# Shaping a minibinder for ribosomal protein bS6

The target is small ribosomal subunit protein bS6.

Target sequence: MQIYETVLILKSVLADPEVVEFVEKTKLTISGESGELVSHEIWGRRKLTHIIGKAREGIYVYLKYKGTPGLLKKMAHNFSVSDTVLREMTVLLRDRKMREKKPKKIKPAVAPAAAVQA

Starting binder: SDKEINKLVLEAYEFMKKNGYVTLDDMKDIYKIMKRYAERKPEFQELFEEGVARPFEEYDFENPDEEQPVPASVIFMIMLLVMEAFVEAILNQ

Folding the sequences together gives this model.
């Protein structure tokens, strides 16, 4: 299975229960396609105005998950036809199953600071 | 040449928009193109350096499945936003 990372920007008009429902439906899609949600975060309402002088307002959701290319196609389709998804960005982190590596003493696990504080 | 790098920027932008996902190697290739463009454009040097280069160079590409200061998907989103500014500048010249 591959490991993917997706950031979603949802319409800012969504109420908190609607955002939770969207994430729960996405979790069901992942499990229904034999995938595995590794982690998720709802970062809430954000702007990226200070980096580029243009706003990307919305509700930011982060997903990290394992799956097949088939799962990714289903997720991409669901996002593309949803009227609540403004943007989705997906990166393939690893296209083969992960292997146990030698431990590295590198860094503490830190949640991203809702991306750029800007 | 300026014409060559402009063409590469436009092609990279279309690639970023058309795929359902990118790989980390794709991000590295796109980053190199963006860096070459920004080096020739003083008005974009700070935007590129602070917005793209700093988080990109801090990313641990050898351990992508570990926690990162900025996730790859966020770096890619910022890259796309900065690319939109590059493309706008190219098309309005």
């Amino acid at each position: 299975m591959q490991i993917y990372e997706t950031v979603l920007i949802l319409k800012s008009v969504l109420a908190d229960p609607e955002v939770v429902e969207f994430v729960e439906k996405t979790k069901l899609t992942i499990s229904g396609e034999s995938g595995e949600l590794v982690s998720h975060e709802i970062w809430g309402r954000r702007k990226l105005t200070h980096i580029i002088g243009k706003a990307r307002e919305g509700i930011y959701v982060y997903l990290k998950y394992k799956g097949t290319p088939g799962l990714l196609k289903k997720m991409a389709h669901n996002f593309s036809v949803s009227d609540t998804v403004l943007r989705e960005m997906t990166v393939l982190l690893r296209d083969r199953k992960m292997r146990e590596k030698k431990p590295k003493k590198i860094k503490p696990a830190v949640a991203p600071a809702a991306a750029v504080q800007a | 040449s300026d014409k060559e790098i402009n063409k590469l920027v436009l092609e990279a932008y279309e690639f970023m928009k058309k795929n359902g996902y990118v790989t980390l190697d794709d991000m590295k290739d796109i980053y190199k193109i963006m860096k070459r463009y920004a080096e020739r454009k003083p008005e974009f040097q700070e935007l590129f350096e602070e917005g793209v280069a700093r988080p990109f160079e801090e990313y641990d590409f050898e351990n992508p499945d570990e926690e990162q200061p900025v996730p790859a998907s966020v770096i890619f989103m910022i890259m796309l936003l900065v690319m939109e500014a590059f493309v706008e500048a190219i098309l309005n010249q």

Every structure and effect on binding described here comes from computer prediction rather than laboratory measurement.

## Round 1: Thr23Trp and Asp60Tyr

Both replacements fall in binder loops. Thr23 rests against target Leu92, while Asp60 grazes target Lys104 and Ile106. The predicted interface afterward is far less stable. The variant cannot be placed reliably, so contacts cannot reveal which replacement is responsible. The starting design remains the incumbent, the best so far.

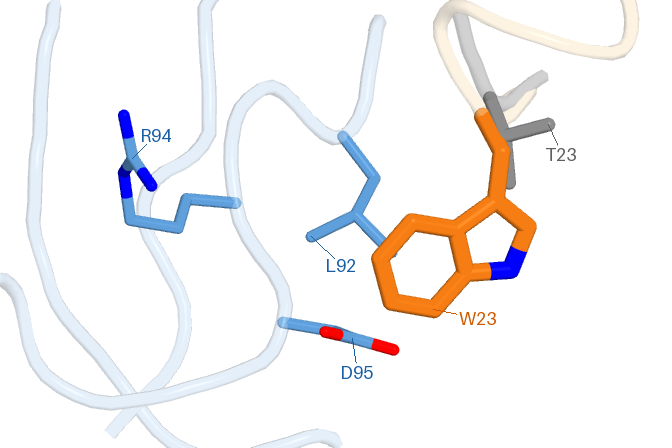
Thr23Trp overlaid on the earlier pose, with the old side chain gray, the new one orange, and target Leu92, Arg94 and Asp95 blue. Dashes in these pictures mark polar contacts in a single prediction; some don't hold up in repeat predictions, and the text doesn't count them.

## Round 2: Gly20Leu and Leu80Asn

The binder's loop residue Gly20 brushes target Glu88 and Thr90, and Leu80, in helix 4, lies against target Met89. This variant's modelled grip tightens. Leu20 meets target Leu72 and Lys73, while Asn80 keeps the Met89 contact and hydrogen-bonds to target Arg87. Added nonpolar packing, a more polar position 80, or both may help. The pair is carried forward.

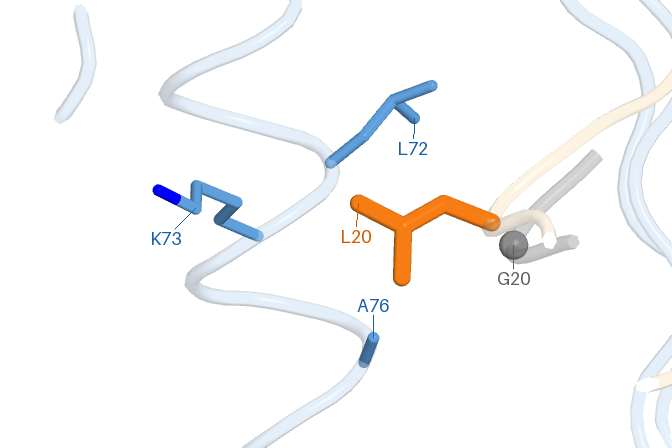
Gly20Leu beside target Leu72, Lys73 and Ala76.

## Round 3: Glu67Gln and Asn80Thr

Binder Glu67, in a loop, has no lasting target contact; Asn80 engages target Arg87 and Met89. Together, the replacements are predicted to be neutral for binding. Gln67 stays free, and Thr80 retains only the packing, suggesting the hydrogen bond is dispensable. The incumbent stays.

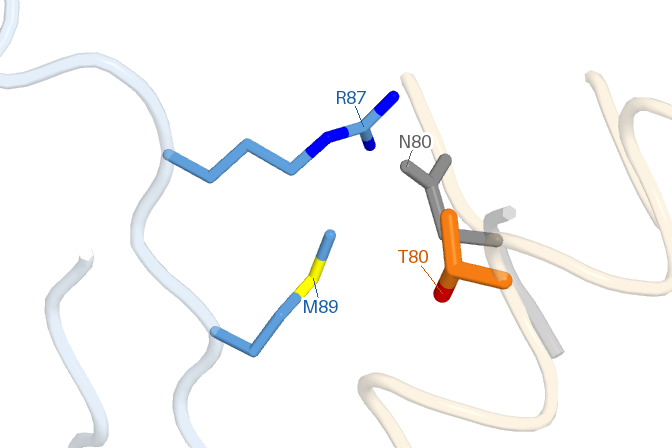
Asn80Thr with target Arg87 and Met89.

## Round 4: Tyr21Arg

The binder's loop residue Tyr21 touches target Tyr4, Leu72, Thr90 and Leu92. After replacement, the modelled interface is plausibly as stable as before. Arg21 keeps all but the Tyr4 contact, perhaps because its long stem substitutes for the ring. Tyrosine is retained.

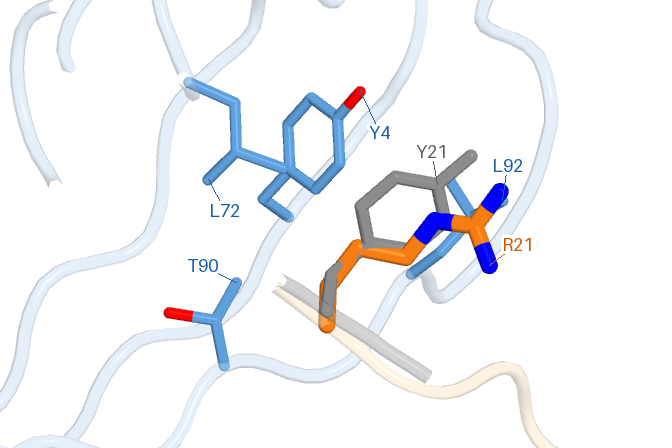
Tyr21Arg among target Tyr4, Leu72, Thr90 and Leu92.

## Round 5: Val70Tyr

Val70 sits in a binder loop without a consistent target partner. The predicted grip neither tightens nor loosens. Tyr70 finds no partner either, so its bulk seems to go unused, and the incumbent stands.

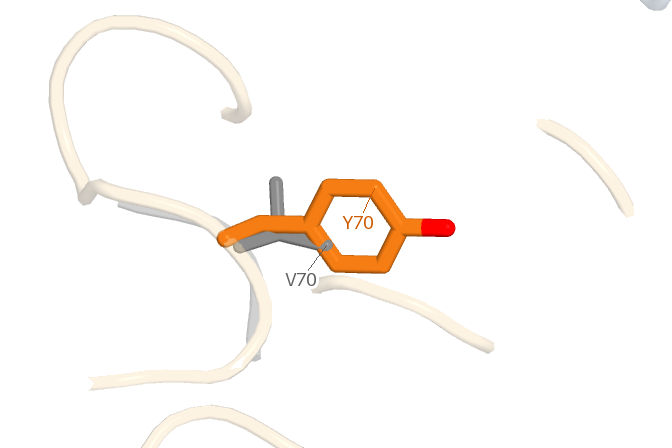
Val70Tyr, with the old binder overlaid on the new pose and no target residue close enough to draw.

## Round 6: Val22Glu and Leu81Ala

Binder loop residue Val22 forms backbone hydrogen bonds with target Thr90 and Leu92. Leu81, in helix 4, leans on target Arg56 and Arg87. The computed effect on binding is neutral. Glu22 preserves the bonds, which need no particular side chain, and Ala81 touches target Ile51 and Arg56. Gains and losses elsewhere may cancel. Neither replacement is kept.

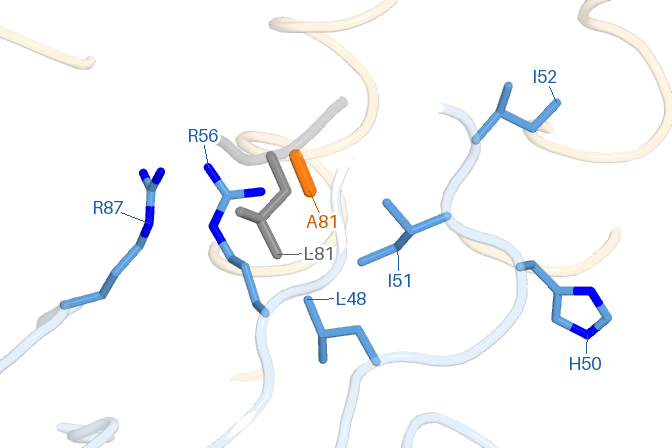
Leu81Ala near target Ile51, Ile52, Arg56 and Arg87.

## Round 7: Val22Tyr and Phe76Ala

Binder Val22 pairs with the target's backbone, while Phe76, in helix 4, covers target Met89 and Val91. The interface is expected to remain about as stable. Tyr22 keeps the pairing and reaches target Met89, possibly offsetting Ala76's lost contact with target Val91. The incumbent holds.

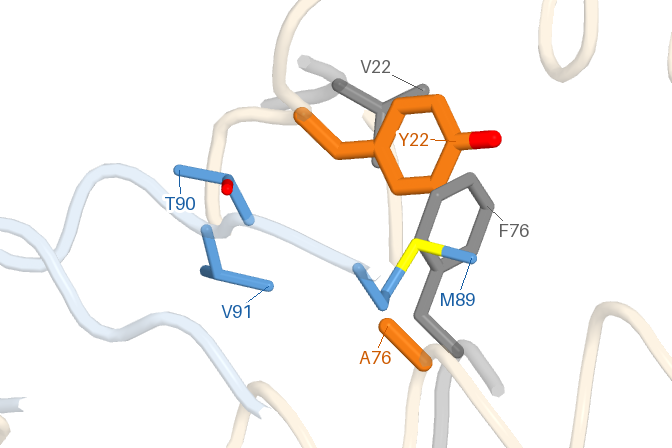
Val22Tyr and Phe76Ala along target Met89, Thr90 and Val91.

## Round 8: Glu62His and Asp65Asn

In a binder loop, Glu62 has no regular target partner, while Asp65 forms a salt bridge with target Arg94 and a backbone hydrogen bond to target Lys64. The modelled grip is essentially unchanged. His62 remains unengaged and Asn65 keeps only the backbone bond, so the salt bridge appears to add little. Both replacements are set aside.

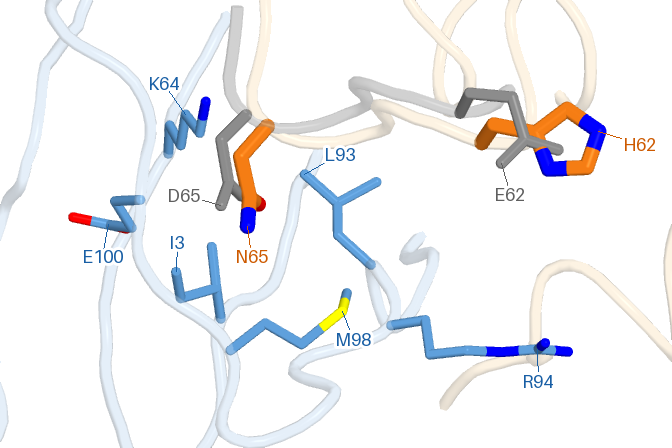
Asp65Asn and Glu62His with target Lys64, Leu93 and Arg94.

## Round 9: Val74Tyr and Phe76Leu

On binder helix 4, Val74 touches target Trp43, and Phe76 touches target Met89 and Val91. Applied together, the replacements are predicted to benefit binding. Tyr74 spreads across target Val7, Trp43, Tyr60, Pro112 and Val116, while Leu76 keeps phenylalanine's partners. Broader aromatic packing is a plausible reason, though neither replacement is tested alone. Both join the incumbent.

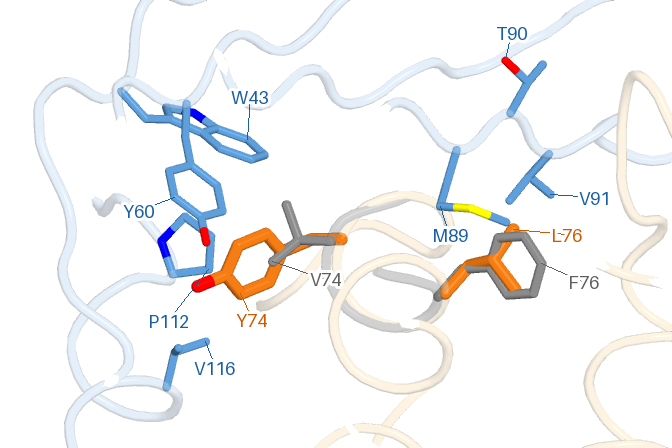
Val74Tyr and Phe76Leu with target Trp43, Tyr60, Met89, Val91, Pro112 and Val116.

## Round 10: Leu24Phe and Leu81Tyr

Leu24, in binder helix 2, contacts target Val91, and Leu81 contacts target Arg56 and Arg87. The predicted interface is about as stable as the incumbent's. Phe24 adds target Leu93, and Tyr81 adds target Ile9 and Leu48, but packing on target Pro112 disappears elsewhere. Larger rings apparently bring no net gain, and neither is adopted.

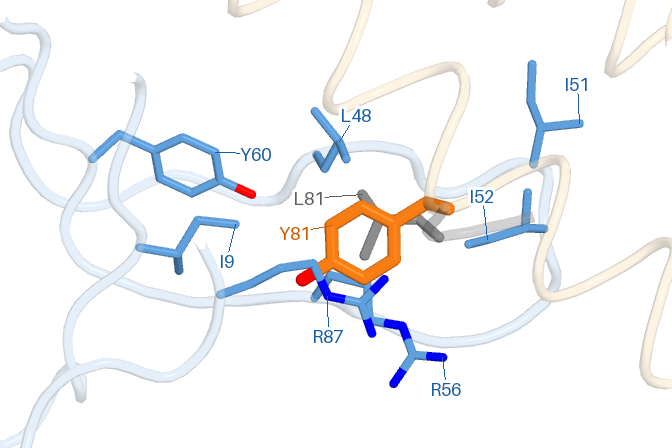
Leu81Tyr among target Ile9, Leu48, Arg56 and Arg87.

## Round 11: Asp65Gly

In the incumbent, loop residue Asp65 now makes a salt bridge with target Arg96. The variant's computed grip is neither firmer nor looser. Gly65 trades the bridge for a backbone hydrogen bond to target Lys64, again suggesting this charge is optional. Aspartate stays.

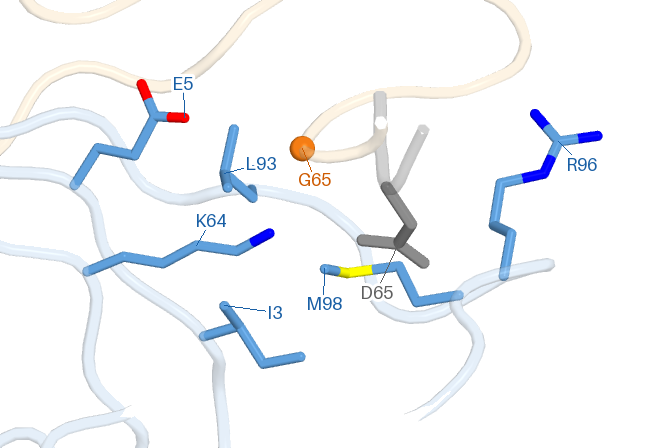
Asp65Gly near target Lys64, Leu93 and Arg96.

## Round 12: Asp25Gln and Asn63Glu

Asp25, in binder helix 2, pairs its charge with target Arg94; loop residue Asn63 has no persistent partner. The replacements are predicted to leave binding much the same. Gln25 loses the salt bridge and Glu63 only skims target Lys102. That bridge, too, may be worth little, and the incumbent remains.

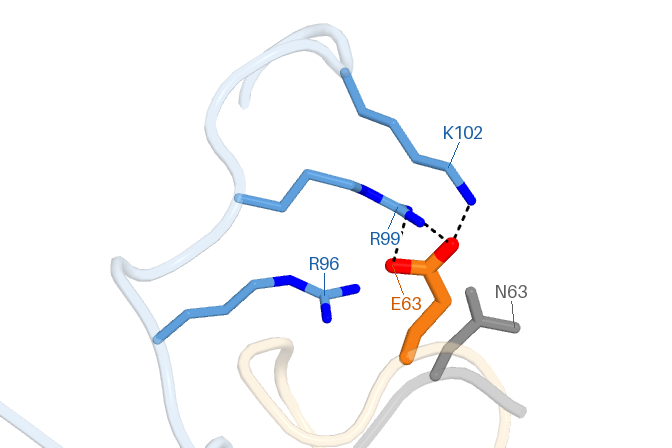
Asn63Glu with target Arg96, Arg99 and Lys102.

## Round 13: Asn80Met

Binder Asn80 hydrogen-bonds to target Arg87 and touches target Met89. The modelled interface is plausibly as stable with methionine. Met80 keeps the packing without the bond, as threonine does, so this position seems to tolerate polar and nonpolar side chains. Asparagine is retained.

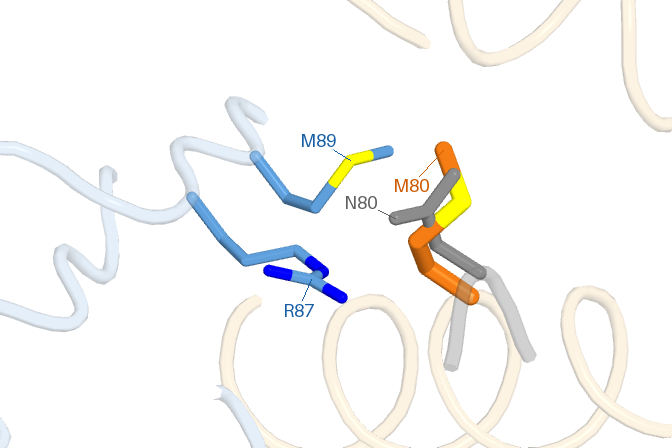
Asn80Met beside target Arg87 and Met89.

## Round 14: Ile78Gln

Ile78, on binder helix 4, rests against target Val116. The variant's predicted grip tightens. Gln78 hydrogen-bonds to Thr49 in a target loop, which isoleucine's side chain cannot do. Binder Leu81 leaves target Arg56 and Arg87 for Thr49. Binder Glu84 gives up its salt bridge to target Arg56 and, along with binder Ala85, meets target His50. A better fit to this loop likely explains the gain, and Gln78 enters the incumbent.

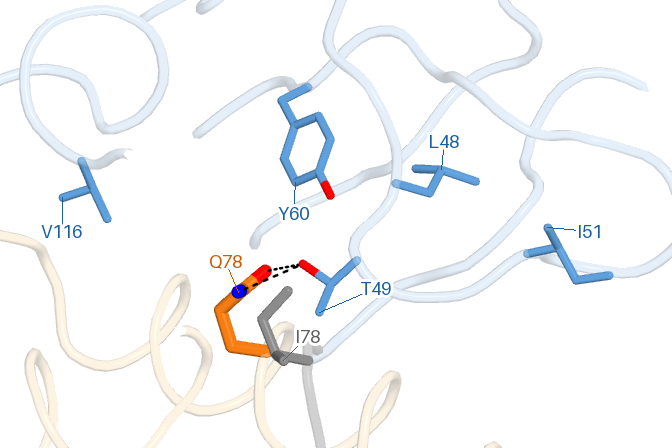
Ile78Gln with target Leu48, Thr49, Ile51, Tyr60 and Val116.

## Round 15: Leu24Phe and Ser73Asp

Binder Leu24 touches target Val91. Ser73, in helix 4, lies along target Glu5, Thr6 and Val7, bonding to Glu5 through both backbone and side chain. The expected effect on binding is neutral. Phe24 again reaches target Leu93, and Asp73 exchanges the side-chain bond for bonds to the backbone of target Thr6 and Val7. Placing a negative charge near target Glu5 may offset the added contacts. Neither replacement is carried forward.

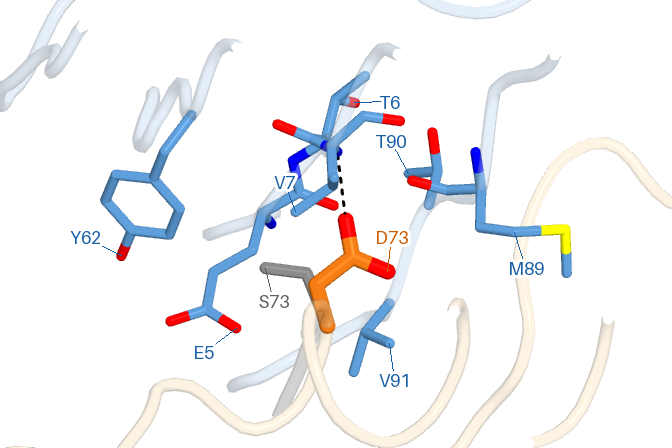
Ser73Asp among target Glu5, Thr6, Val7, Thr90 and Val91.

## Round 16: Leu76Arg and Gln78Arg

Binder Leu76 sits against target Met89 and Val91, and Gln78 bonds to target Thr49. The predicted interface with both arginines is less stable. Arg76 keeps its partners and bonds to the backbone of target Thr90, but Arg78 scarcely reaches Thr49, and contacts elsewhere with target His50, Arg87 and Val91 thin out. The lost Thr49 bond, a charge on a nonpolar patch, or both could be responsible. The incumbent stays.

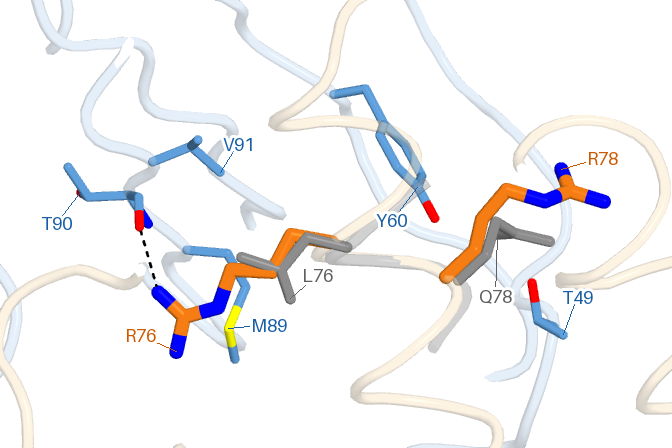
Leu76Arg and Gln78Arg with target Thr49, Tyr60, Met89, Thr90 and Val91.

## The final design: Gly20Leu, Val74Tyr, Phe76Leu, Ile78Gln and Leu80Asn

The best design overall is the incumbent from round 14. Its interface is confidently modelled, and it is predicted to bind far better than the start.

Final binder: SDKEINKLVLEAYEFMKKNLYVTLDDMKDIYKIMKRYAERKPEFQELFEEGVARPFEEYDFENPDEEQPVPASYILMQMNLVMEAFVEAILNQ

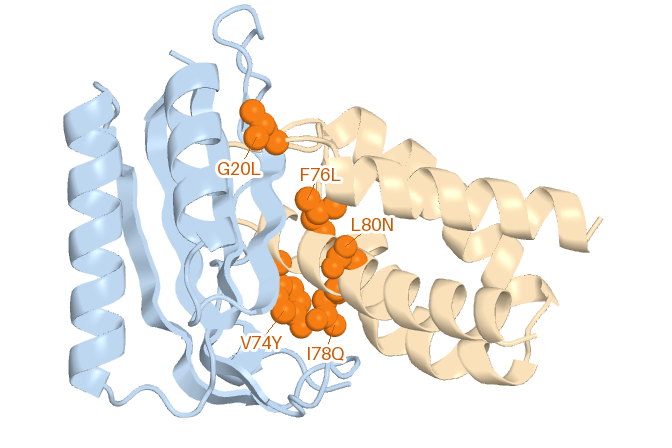
The final complex, with the target pale blue, the binder pale orange and side chains that differ from the start as orange spheres.

## What this target wants from a binder

The predictions favor a loop and a helix laid against the target's strands. In the binder loop, position 22 supplies backbone bonds to target Thr90 and Leu92 and accepts varied side chains. Beside it, the best design has nonpolar Leu20 against a target helix, a large side chain at 21 and a small threonine at 23.

On binder helix 4, Ala72 and Ser73 bond to target Glu5, while nonpolar Leu76 and Met77 cover target Val7, Ile9, Met89 and Val91. The favored design places an aromatic residue at 74, where tyrosine ends up against target Trp43 and bonded to target Arg46. The clearest single preference is neutral, hydrogen-bonding glutamine at 78, facing target Thr49. Binder positions 80 and 81 are more permissive.

The predictions offer little reward for extra bulk at binder positions 24 and 70, or for salt bridges at 25 and 65. They favor avoiding two combinations: large aromatics at 23 and 60, and arginines at 76 and 78.